The binder covers a mostly helical surface of a cupin domain-containing protein from Pseudomonadota, where nonpolar side chains lie next to loops bearing polar and charged groups. The starting design is a 65-residue minibinder with two helices joined by a loop. All structures and binding effects here are computed, not measured.

Target sequence: MAVEGLAGAVQMGAKLRQFRLAKRLTLKEVASRADCSESMLSKVENDRITPSIGLLHRLVASLGTNMTALFEPSAARVVTRQGERPFIVRNAGAEGSDVSLELLTPSPGPVLFQANIHTVPPRCRSDGRIVHKGEDFGYVLEGTLELSVGDQIYALKAGDTFYFPSELPHGYRNAGKTTLRVLWFNTPATF

Starting binder: SLEKSRKKLELLESAFEFFVYYLKNYLKEIENPKDIDDDFDFQSPKEVIKDVKKEMKKLIKKYLN

Here is the predicted structure of the unmutated complex.
């Protein structure tokens, strides 16, 4: 019997991450509850390493769920409502202000692209220079975006778009005085 | 109902697929340990197969009871 797309096990890390983010828990909080390192949890969430069954039980318990939640097919949602989307909060490097990412394409299954809205307070920036395989697309919803791609720096305002191959080192910051919001797509979905 | 029974079967099928893929990945990873940090909690192939069998037995009992 051919099993099309062994998506369940491939998505284990993504599902664990979604459960954590839905409860607004940090890697530190979950790792502490599960008696594992943040590094280990990060690797598990990114499908870099397969946890033992024992660790997996501790993780799902720490997230307030059970092993069955990992097997249940996710309900596909055609519509996600503003204010009800999962999001991640990241520290913005040395400045300490928080950048948030709203996930617009919540799916534990393999998808062709991932879409987020980045909300970036004044003076905040991305975490270092980013390089990955794929393509990046974006649209500035509000505010001003300073975008670095390769050796070039671009200034964008609301209504402007960008596109580049993700192998070019890239980063961004909000050099303005108001909140920056950017609709950001990447292919393939890497997170 | 018939719909409830079908959903239970679908869940068992998903669990089977999950554990088959889990075993393939875990066993492949322990065969190539240089790619795994020192903080990885290794189990022997015998131990991991035993644990997976235990999980599958629990699920079968739960959903075919």

Each candidate is made from the running best and compared with it. Target residues are always labelled as such, and all others belong to the binder.

Candidate 1 carries L59Y in helix 2, and computed binding goes up. The leucine meets only target F71, while the tyrosine also reaches target T68. Nearby, K62 gains a salt bridge to target E72, and Y63 touches target F71 and hydrogen-bonds to target E72, although L11 and S14 lose contacts. The larger ring seems to seat helix 2 better. This becomes the running best.

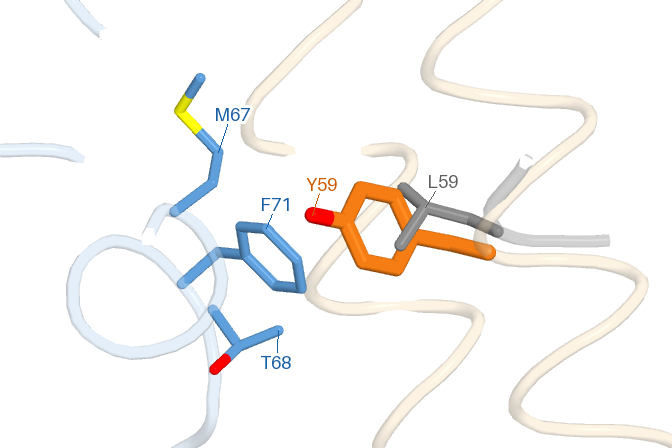
L59Y beside target M67, T68 and F71, with the old side chain gray, the new one orange and target residues blue. Dashes in these pictures mark polar contacts in a single prediction; the text follows the consensus of the predictions, so the two can differ.

Candidate 2 combines Y21S and E29N in helix 1 with D37P in the loop, for a predicted gain. S21 gives up the contact with target V10. The shorter N29 keeps target I49 and a hydrogen bond to the target T50 backbone. P37 trades a salt bridge with target K43 for packing against target M40, K43 and I49, and may also stiffen the loop. No edit can be credited alone, and all three join the running best.

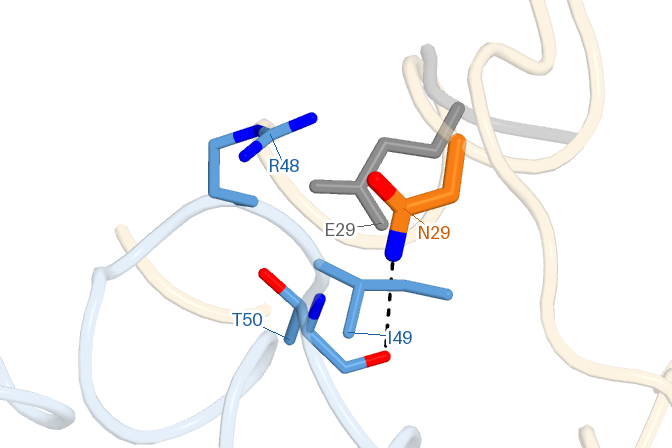
E29N near target R48, I49 and T50.

With F19L, I36L and Q43L in candidate 3, predicted binding is essentially unchanged. In helix 1, L19 loses the ring's contacts with target I53 and F71, while the new loop leucines only graze target I49 and S52. The contacts do not explain why these losses are tolerated. The running best stays.

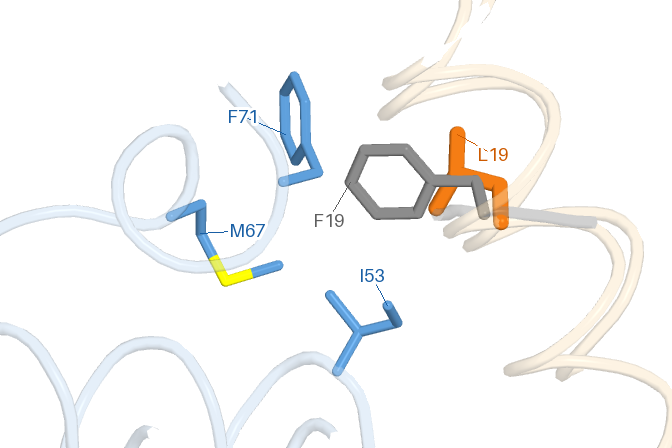
F19L near target I53, M67 and F71.

Candidate 4, with S14I, F18K and Y59W, underperforms badly in silico. F18 nestles among target M12, L56, L70 and F71. Lysine keeps only the last of these and, despite a hydrogen bond to the target E72 backbone, brings its positive charge near target K15. I14 adds target P73 and P108, and W59 loses target M67. A charge in a greasy site is the likeliest problem, though it is not isolated.

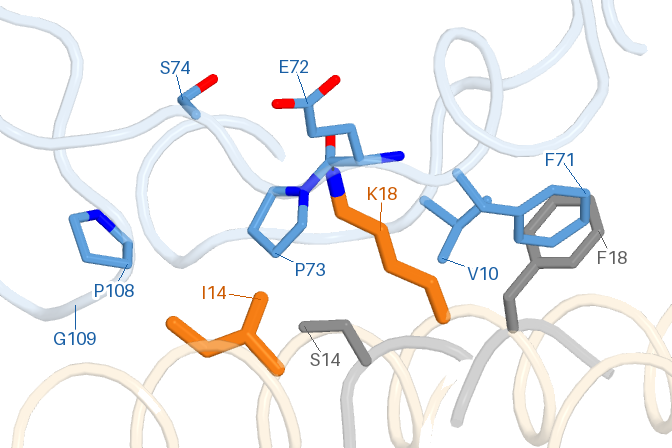
F18K and S14I amid target V10, F71, E72, P73, S74, P108 and G109.

S14N, I36T and K58S make candidate 5, and computed binding goes down. Locally, little changes: N14 still skims target F71 and P73, T36 still meets target I49, and S58 loses a marginal contact with target H57. The cost may be indirect, since Y59, K62 and Y63 all lose contacts along helix 2.

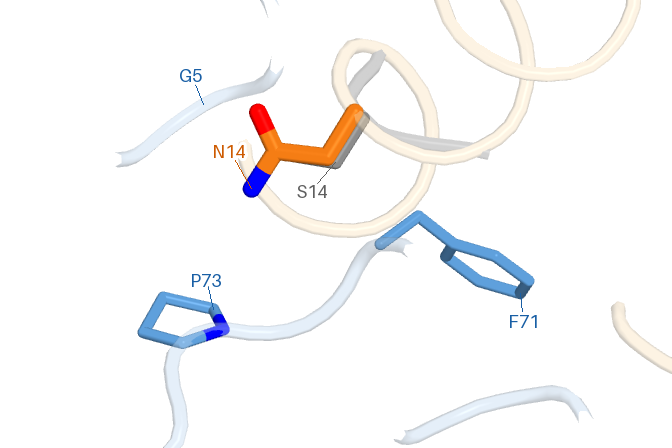
S14N near target G5, F71 and P73, with the old binder laid onto the new pose.

Candidate 6 brings F19L, N29V and D35W, and is inferior by the score. L19 again lacks a lasting contact. V29 keeps target I49, but its side chain cannot hydrogen-bond to target T50. In the loop, W35 exchanges a salt bridge with target R48 for glancing contacts. Since F19L was tolerated in other company, the lost polar interactions are plausible suspects.

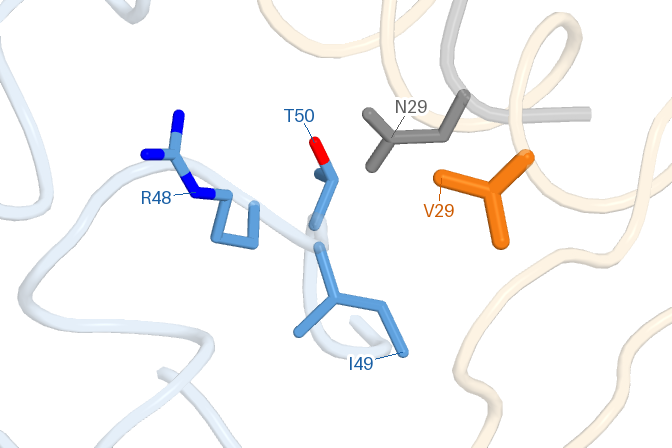
N29V beside target R48, I49 and T50.

Candidate 7 is the reversal Y59L, and predicted binding is reduced. Leucine holds target F71 but lets go of target M67 and T68. The K62 salt bridge and the Y63 contact with target F71 also disappear, while L11 and S14 regain contacts. This mirrors candidate 1 and supports tyrosine here.

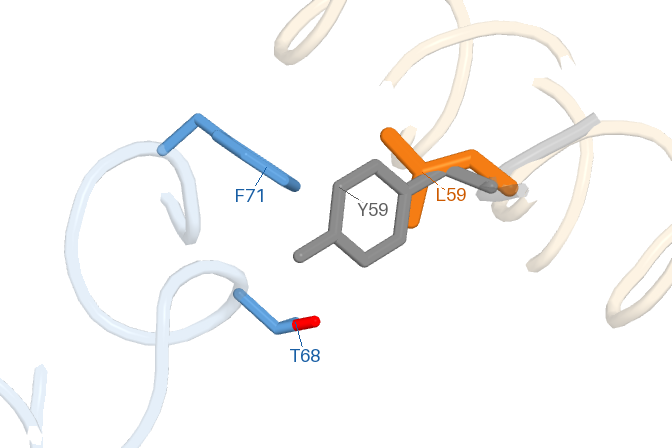
Y59L by target T68 and F71, with the old binder laid onto the new pose.

A15F, in helix 1 of candidate 8, gives a large predicted loss. Both alanine and phenylalanine lie against target F71, so the extra bulk finds no new partner, and N25 loses target T50. Those changes hardly account for the size of the drop, but there may be too little room for a ring.

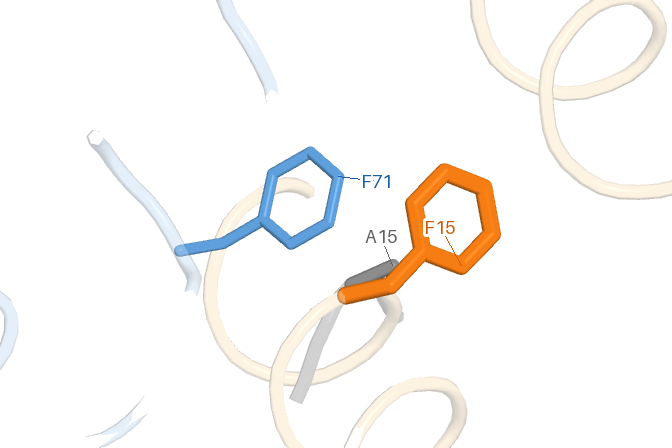
A15F against target F71.

Candidate 9 makes the helix 2 edit E55K and underperforms in silico. Like glutamate, lysine touches target I53 and H57 and hydrogen-bonds to the histidine. Elsewhere, Y59 loses target M67 and D35 gains a salt bridge to target K43. The contacts give no clear cause, though an acid may suit the histidine's surroundings better.

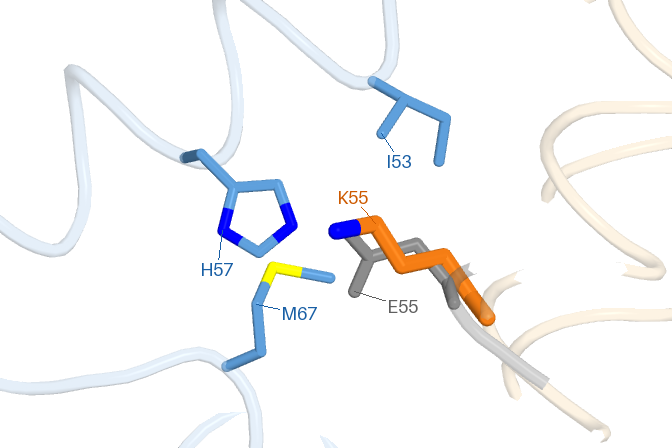
E55K near target I53, H57 and M67.

For candidate 10, with E10Y, Q43P and E55Y, computed binding falls sharply. In helix 1, Y10 extends from target P73 to target P108, G109 and P110, and P43 settles against target S52. However, Y55 abandons target H57 for target M67, and D41 loses its hydrogen bond to target S52. The added packing apparently fails to make up for the polar interactions given up.

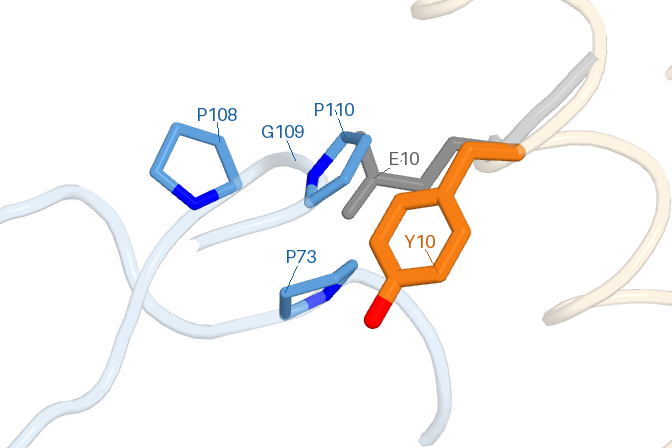
E10Y with target P73, P108, G109 and P110, the old binder laid onto the new pose.

Candidate 11 has N29L alone, and predicted binding stays about level. Leucine retains target I49 without the hydrogen bond to the target T50 backbone, and N25, I36 and F40 lose contacts. That bond therefore looks dispensable, at least with leucine, which weakens it as an explanation for candidate 6. The edit is not kept.

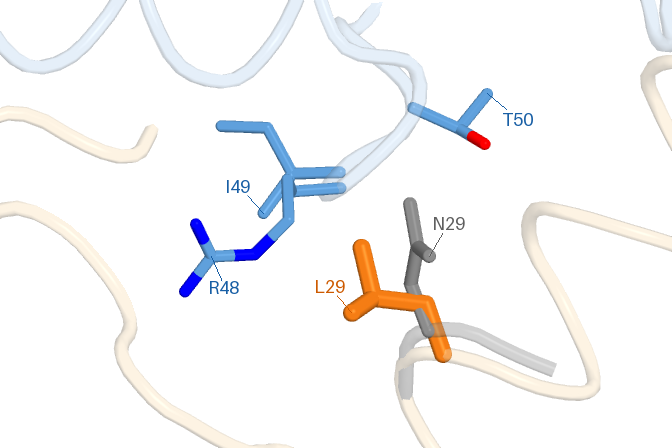
N29L next to target R48, I49 and T50.

E10F, in candidate 12, leaves computed binding much the same. The ring keeps target P73 and adds target P108, so extra packing at this edge seems to be worth little. It also suggests that an aromatic residue here is not, by itself, the trouble in candidate 10. The running best keeps E10.

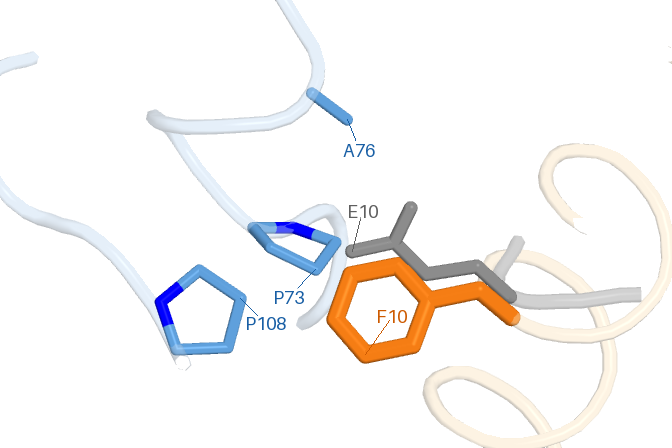
E10F near target P73, A76 and P108.

Candidate 13 groups S14P, F19Y and P37N, and the result is a predicted loss. N37 hydrogen-bonds to target S39 and K43 but gives up target M40 and I49. Y19 keeps target F71 and swaps target I53 for M67. P14 makes little contact, and proline tends to disrupt helices. Any of these could contribute.

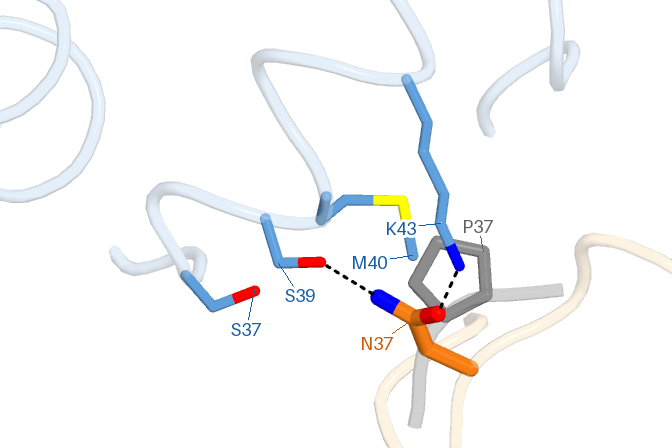
P37N among target S37, S39, M40 and K43, with the old binder laid onto the new pose.

With Y26E in helix 1, candidate 14 is inferior by the score. The tyrosine lies across target T50, P51 and S52, which glutamate only brushes, and D41 loses its hold on target S52. A broad ring probably covers this stretch better than a flexible, charged side chain does.

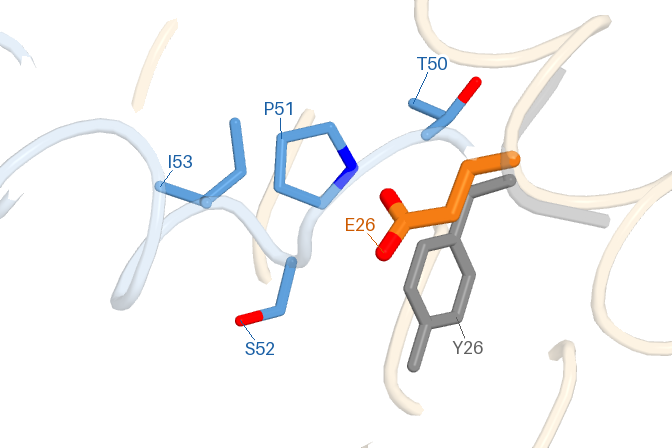
Y26E over target T50, P51, S52 and I53.

Candidate 15 carries K7R, A15G and D51E, and predicted binding is greatly reduced. R7 gains only a faint contact with target P73, and E51 touches target I53 as the aspartate does. G15 largely loses target F71, as does Y63. Removing alanine's methyl group could leave a gap and loosen the helix, though this edit is not tested alone.

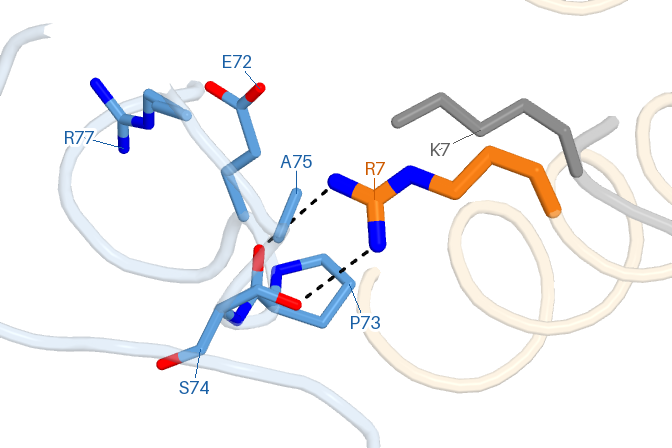
K7R near target E72, P73, S74, A75 and R77.

Y26W, P37I and K58Q, in candidate 16, bring a steep predicted loss. W26 retains target T50 but not target P51 or S52, and Q58 loses a slight contact with target H57. I37 has no stable partner, whereas proline meets target M40, K43 and I49. Shape may matter more than hydrophobicity at positions 26 and 37, but the effects cannot be separated.

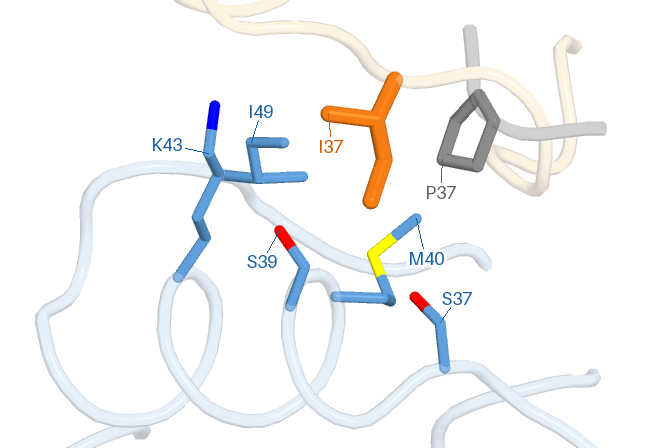
P37I near target S37, S39, M40, K43 and I49.

The overall best is candidate 2, carrying Y21S, E29N, D37P and L59Y. It far outperforms the starting design in silico, and its interface is predicted with confidence.

Final binder: SLEKSRKKLELLESAFEFFVSYLKNYLKNIENPKDIPDDFDFQSPKEVIKDVKKEMKKYIKKYLN

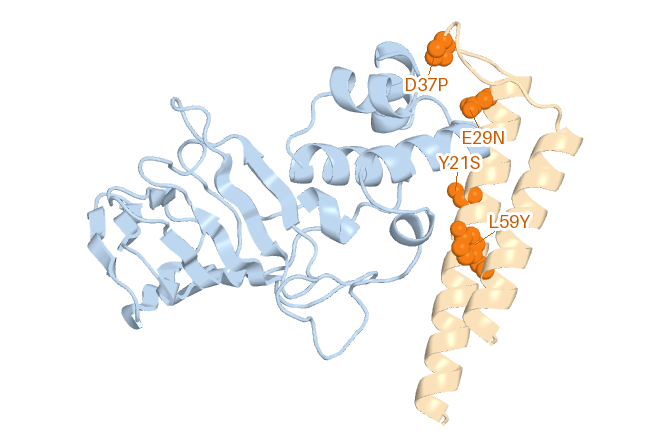
The final complex, with the target pale blue, the binder pale orange and side chains that differ from the start as orange spheres.

The predictions favor a nonpolar core around target F71, with a small alanine at 15, tyrosine over leucine at 59 and, on less direct evidence, phenylalanine at 18. Y22, never edited, hydrogen-bonds to the backbone of target P51 and I53, and tyrosine suits position 26 alongside it. Proline at 37 fits against target M40, K43 and I49, although it is only ever changed together with other residues.

Around this core, the predictions favor glutamate at 55 facing target H57. The best design also pairs D35 with target R48, D41 with target S52, and K62 and Y63 with target E72. Position 10 tolerates phenylalanine and position 29 tolerates leucine, both without a predicted gain.

The clearest things to avoid are a bulky ring at 15, glutamate at 26, lysine at 55 and leucine at 59. Grouped edits also caution against a positive charge at 18, glycine at 15 and replacing the proline at 37.